# Substitutions in a minibinder against a Roadblock/LAMTOR2 domain protein

The starting design was a 64-residue minibinder with two helices joined by a loop. Its target was a Roadblock/LAMTOR2 domain-containing protein from Nitrososphaerota. All structures and binding outcomes here were computed, and none was measured in an assay.

Target sequence: MADIQTPSPELQSLLEEVIRVSRGSVEVAIVSKPDGTPVAQVNASSVGAEYLGAAISAISGVVSSILEVMHIGDYRRIVVELDGKRYLFIFQYRGDVVALITKLNPNLGFVNLLLDLYFKEEETIEEL

Starting design: MTKEEREKLVEEQRKDFDDLLEALKKLVNSFDGILSDEEVEKVIKKAADINEGGFKRFLDAIDN

Folding the sequences together gives this model.
Amino acid sequence: MADIQTPSPELQSLLEEVIRVSRGSVEVAIVSKPDGTPVAQVNASSVGAEYLGAAISAISGVVSSILEVMHIGDYRRIVVELDGKRYLFIFQYRGDVVALITKLNPNLGFVNLLLDLYFKEEETIEEL
Amino acid sequence: MTKEEREKLVEEQRKDFDDLLEALKKLVNSFDGILSDEEVEKVIKKAADINEGGFKRFLDAIDN
Repeated sequence: MADIQTPSPELQSLLEEVIRVSRGSVEVAIVSKPDGTPVAQVNASSVGAEYLGAAISAISGVVSSILEVMHIGDYRRIVVELDGKRYLFIFQYRGDVVALITKLNPNLGFVNLLLDLYFKEEETIEEL
Repeated sequence: MTKEEREKLVEEQRKDFDDLLEALKKLVNSFDGILSDEEVEKVIKKAADINEGGFKRFLDAIDN
């Protein structure tokens, strides 16, 4: 059992803070490795996290691969509008796949701002 | 969990994972004429591997 890798205390704390700061706008959060293995989650059941982790990593991998073959770069965010005007956000962070599920009718500008603040990778080359 | 409850849960989850993979295959195949047959197979295999891994982890989770 060399891989306690499922828990990442840093990623877990990050997700918990995002949920808290969102004041209810973000209801579910999960991070999974590219192979679909969940490494942090908030408000997903352990069984649900296995499906969700596989789903978001498979979606991410397929989209990235298609874009790479087409030579148009990689996606920044995948946004899916769900029934009841909830939203699923999928994006990449430090090589892992992150997904957030919102409440009904969230302020999307606020959610996007949270993503920019909390999931910003090191800005060594990015201008501005 | 009873044997029958487990069998139903496993069957339902198998279907959910299969449906996900089929949807992803349809997405990849919609790029016909842009992706080569080899590229299509490579992308679909990646999705299938992730999908099968997820299902196996689901089985481990319900069985301990």

The binder lay along a largely hydrophobic helical face. From its first helix, D16 and F17 met target Y51, while L20, L24, V28 and F31 followed the target from A55 to M70. The binder's loop residues I34 and L35 covered target M70 and V69, respectively. The second helix ran back through E39, V43, I50 and F58, with R57 supplying hydrogen bonds and a salt bridge.

Each mutant was built on, and compared with, the incumbent, meaning the best design up to that point. Substitutions always refer to binder positions.

## 1. E39→R

The E39→R variant showed reduced predicted binding. E39, in the second helix, had rested against target V69, but arginine could not be placed reliably. The charge reversal may have been responsible, though no new contact was available to judge by. E39 stayed.

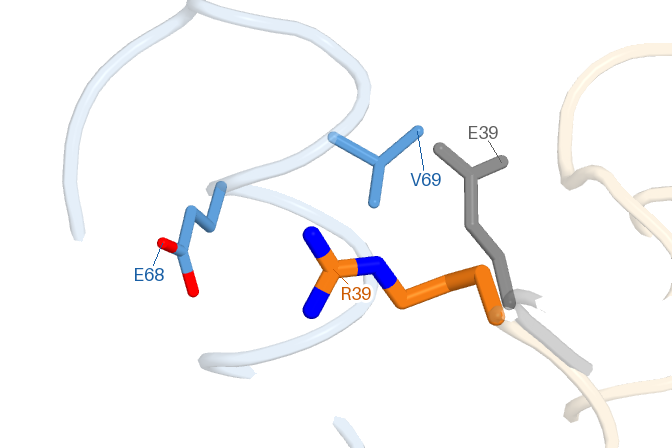
E39→R beside target E68 and V69, with the old side chain gray, the new one orange and target residues blue. These views use one predicted model apiece and draw its polar contacts as dashes; the text goes by what most predictions agree on, which may be fewer bonds.

## 2. R57→K

With R57→K, the binder was predicted to bind worse. In the second helix, R57 had hydrogen-bonded to target T37 and the backbone of D35 and G36, and formed a salt bridge with target E50. Lysine's position was uncertain. It keeps the charge but probably could not replace the spread of hydrogen-bond donors on a guanidinium group, so R57 was retained.

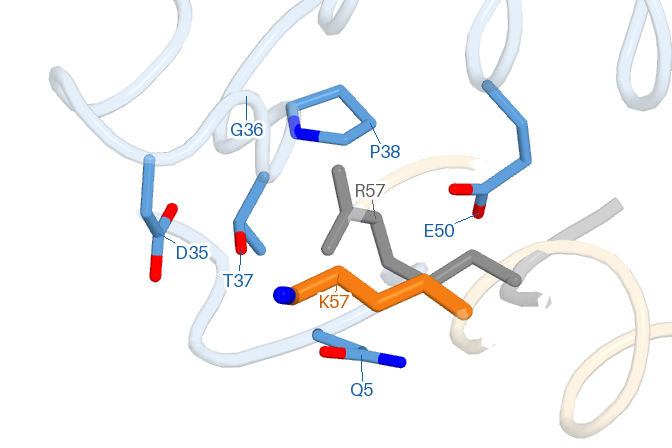
R57→K with target D35, G36, T37, P38 and E50.

## 3. D16→E/V43→I

D16→E/V43→I was expected to improve binding greatly. In the first helix, E16 still lay against target Y51, and in the second, I43 still met target V62 and S65. Each side chain gained a carbon and may have fitted its existing partners more closely, but neither could be credited alone. The double mutant became the incumbent.

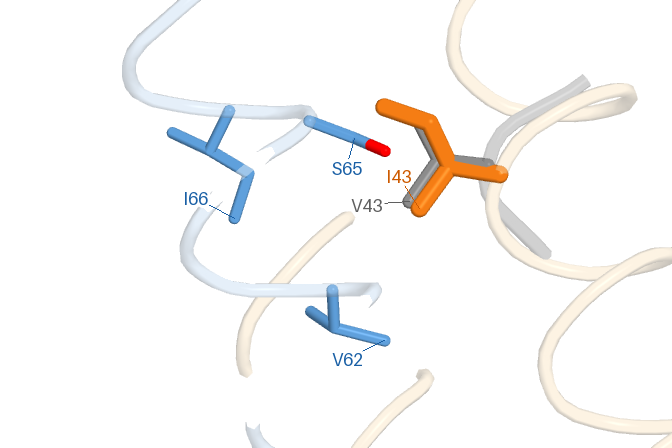
V43→I with target V62, S65 and I66.

## 4. I43→M/A61→Q

The I43→M/A61→Q pair sharply reduced predicted affinity. M43 kept contact with target S65 but traded V62 for I66. Late in the second helix, A61 had only grazed target V47, whereas Q61 hydrogen-bonded to target S46 and leaned on E50. Losing the branched side chain against V62 may have outweighed that gain, although the effects were not separated. Neither substitution was kept.

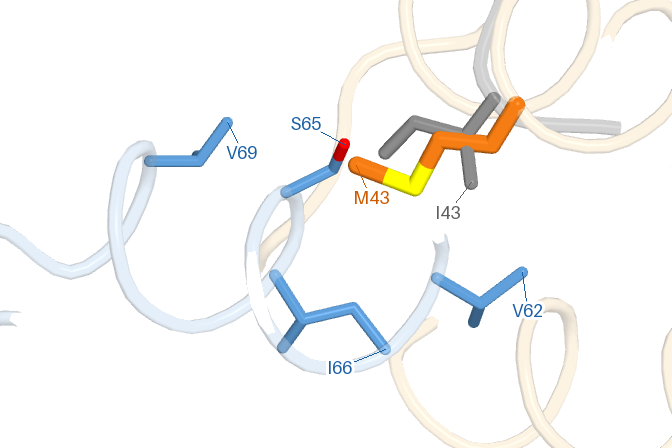
I43→M with target V62, S65, I66 and V69.

## 5. E39→L

Checked in silico, E39→L looked like a major downgrade. Leucine might seem a natural partner for target V69, yet the model gave it no dependable placement where glutamate had made contact. Together with the arginine result, this suggested that the acidic group mattered. The mutant was dropped.

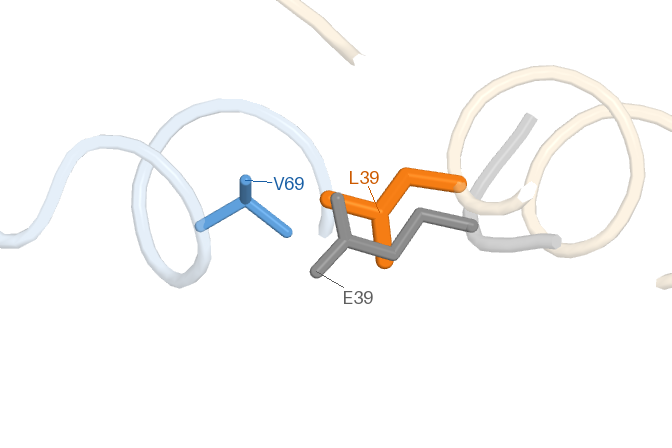
E39→L next to target V69.

## 6. I34→M

The modelled complex bearing I34→M was likely about as tight as the incumbent's. Both side chains reached from the binder's loop to target M70, so this hydrophobic contact apparently did not depend on branching. With no clear gain, I34 remained.

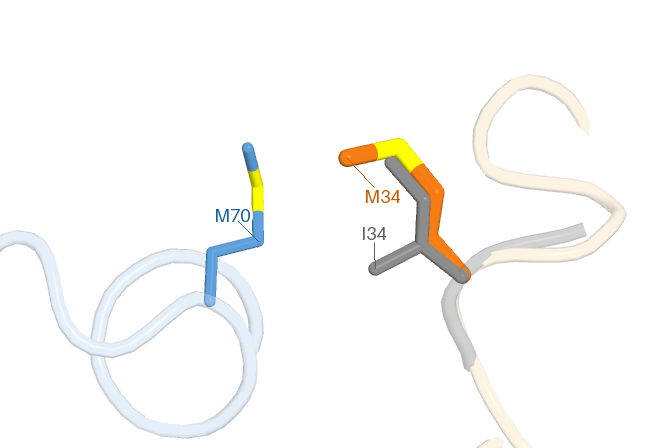
I34→M next to target M70.

## 7. A47→L

The A47→L variant showed greatly reduced predicted binding. A47, in the second helix, had just brushed target V62, and no reliable pose emerged for leucine. The light contact probably marked a tight space with little room for a larger side chain. Alanine was kept.

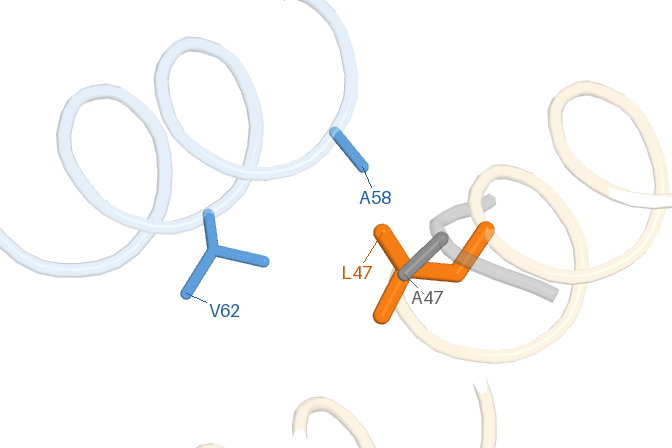
A47→L with target A58 and V62.

## 8. L35→M

With L35→M, the binder was predicted to bind about equally well. Methionine took over leucine's contact from the loop to target V69, and their similar size and hydrophobicity plausibly made them interchangeable. The incumbent stood.

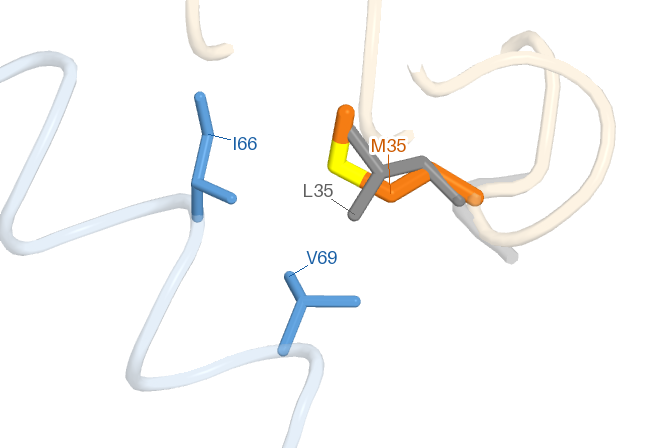
L35→M with target I66 and V69.

## 9. I43→N

I43→N was expected to weaken binding severely. Asparagine hydrogen-bonded to target S65 but gave up isoleucine's packing against V62 and S65. Elsewhere, binder F31 lost target M70, and binder R57 no longer packed against target E50. As in the mutant carrying M43, losing V62 accompanied a poor result, suggesting that nonpolar fit was worth more here than a hydrogen bond. I43 stayed.

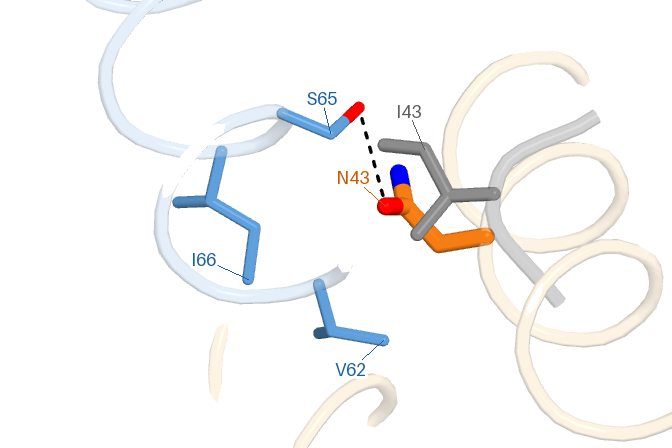
I43→N with target V62, S65 and I66.

## 10. L27→F

The L27→F substitution enhanced predicted affinity. From the first helix, leucine had reached target I66, while phenylalanine spanned both V62 and I66. The broader ring seemed to cover enough hydrophobic surface to offset the lost contact between binder F31 and target M70. This mutant became the incumbent.

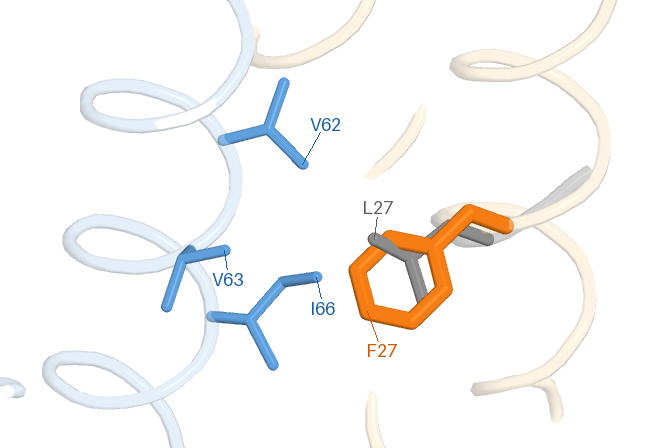
L27→F with target V62, V63 and I66.

## 11. E39→K

In silico, E39→K looked like a steep downgrade. Lysine lay against target V69 just as glutamate had, so the contacts did not explain the loss. Arginine, leucine and lysine all removed the negative charge, which may have served the overall electrostatics or the binder's own helix. E39 was retained.

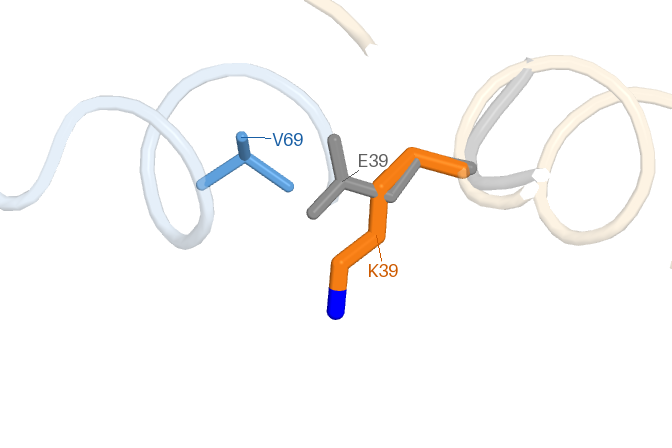
E39→K next to target V69.

## 12. F17→M

The modelled complex with F17→M was likely far looser than the incumbent's. Methionine still met target Y51, but packing shifted along the first helix. Binder L20 lost target Y51 and binder V28 lost target V62, while binder L24 gained V62 and binder F31 regained target M70. The rigid aromatic ring may have helped seat the whole helix, and F17 was kept.

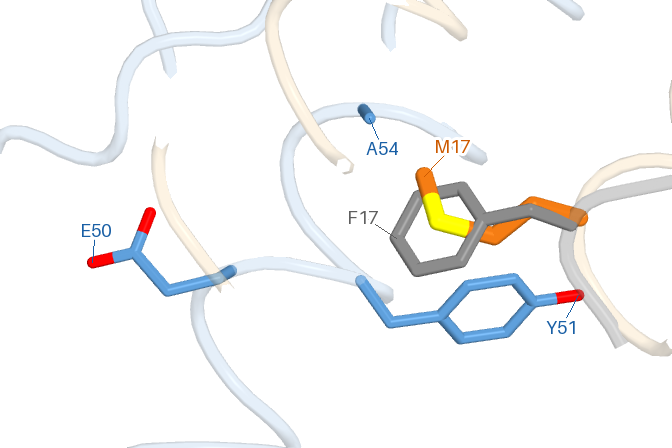
F17→M with target E50, Y51 and A54.

## 13. G54→L

The G54→L variant showed much weaker predicted binding. G54, in the second helix, had sat in faint contact with target E50 and A54, and leucine's placement was unresolved. Having no side chain probably let the helix approach closely, whereas leucine would crowd it. Glycine remained.

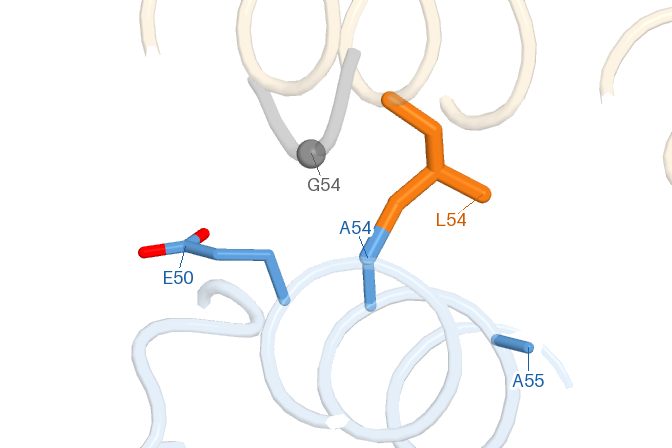
G54→L with target E50, A54 and A55.

## 14. A61→K

With A61→K, the binder was predicted to bind better. Alanine had scarcely reached target E50, but lysine lay against it, formed a salt bridge with it and hydrogen-bonded to target S46. A long, positive side chain appeared to suit this polar edge. Q61 had reached the same partners without the salt bridge, though M43 had obscured its effect. K61 was carried forward.

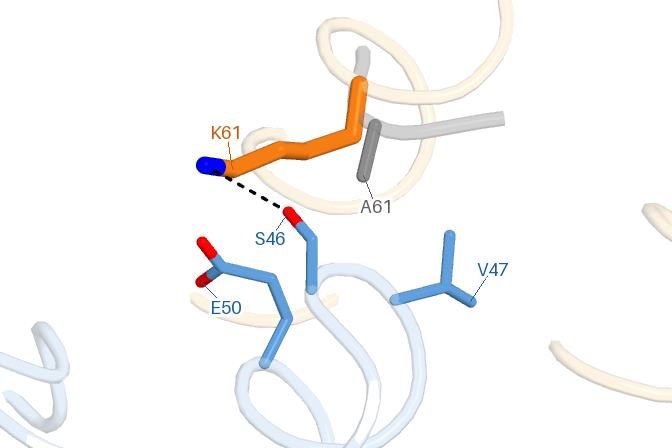
A61→K with target S46, V47 and E50.

## 15. E11→K

E11→K was expected to leave binding roughly as it was. Neither residue at this first-helix position made a lasting contact with the target, which probably explained why reversing the charge mattered so little. It was not adopted.

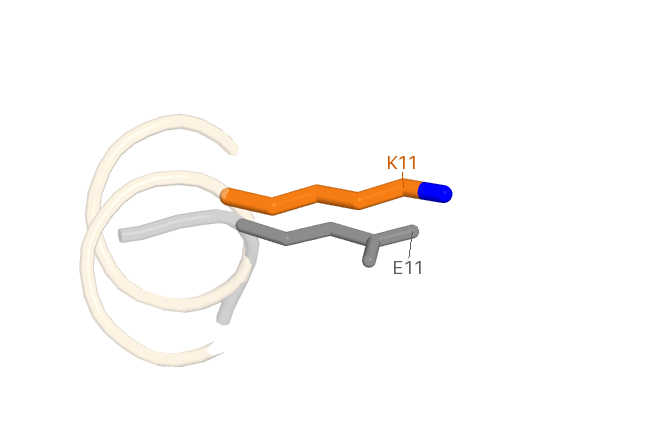
E11→K, with no target residue near enough to be drawn.

## 16. F58→H

The F58→H substitution greatly reduced predicted affinity. Histidine kept the second helix's contact with target V47, but binder E16 lost target Y51. The smaller, more polar ring was presumably a poorer partner for valine and may have unsettled this end of the interface. F58 stayed.

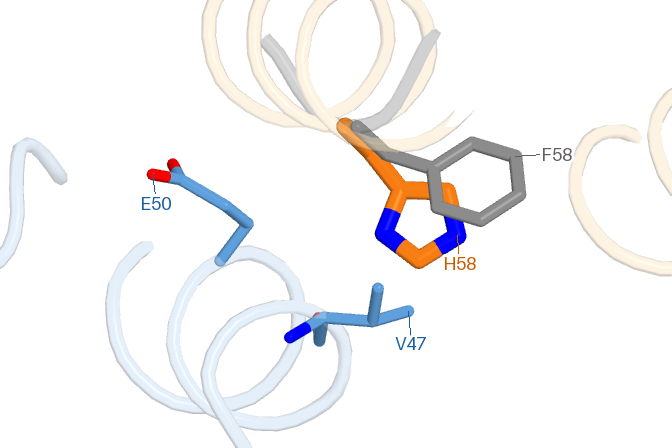
F58→H with target V47 and E50.

## The final design and what the target favors

The best design carried D16→E/L27→F/V43→I/A61→K. It had a confidently modelled interface and was predicted to bind far better than the starting design.

Final design: MTKEEREKLVEEQRKEFDDLLEALKKFVNSFDGILSDEEVEKIIKKAADINEGGFKRFLDKIDN

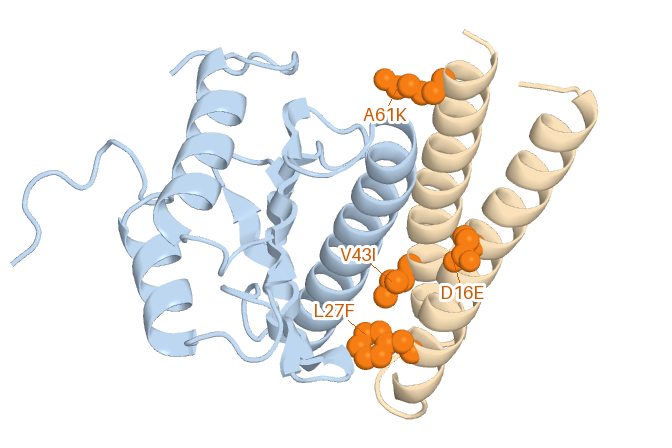
The final complex, with the target pale blue, the binder pale orange and the side chains that differ from the start as orange spheres.

The predictions favored broad hydrophobic coverage of the target's helical face. Binder L20, L24, V28, F31 and I50 supplied much of it, although they were never varied. Phenylalanine was preferred at binder position 17 against target Y51, at 27 across target V62 and I66, and at 58 against target V47. Binder position 43 did best with a branched, nonpolar side chain on target V62, with I43 and E16 supported as a pair.

At the polar edge, the models favored binder R57 for the target's G36–T37 loop and E50, and binder K61 for target S46 and E50. They also preferred glutamate at binder position 39, for reasons the contacts left unclear. Binder positions 34 and 35 tolerated methionine, and position 11 tolerated a charge reversal.

The predictions argued against bulk at binder A47 and G54, against giving up E39 or R57, and against trading well-fitted hydrophobic side chains for polar or more flexible ones at positions 17, 43 and 58.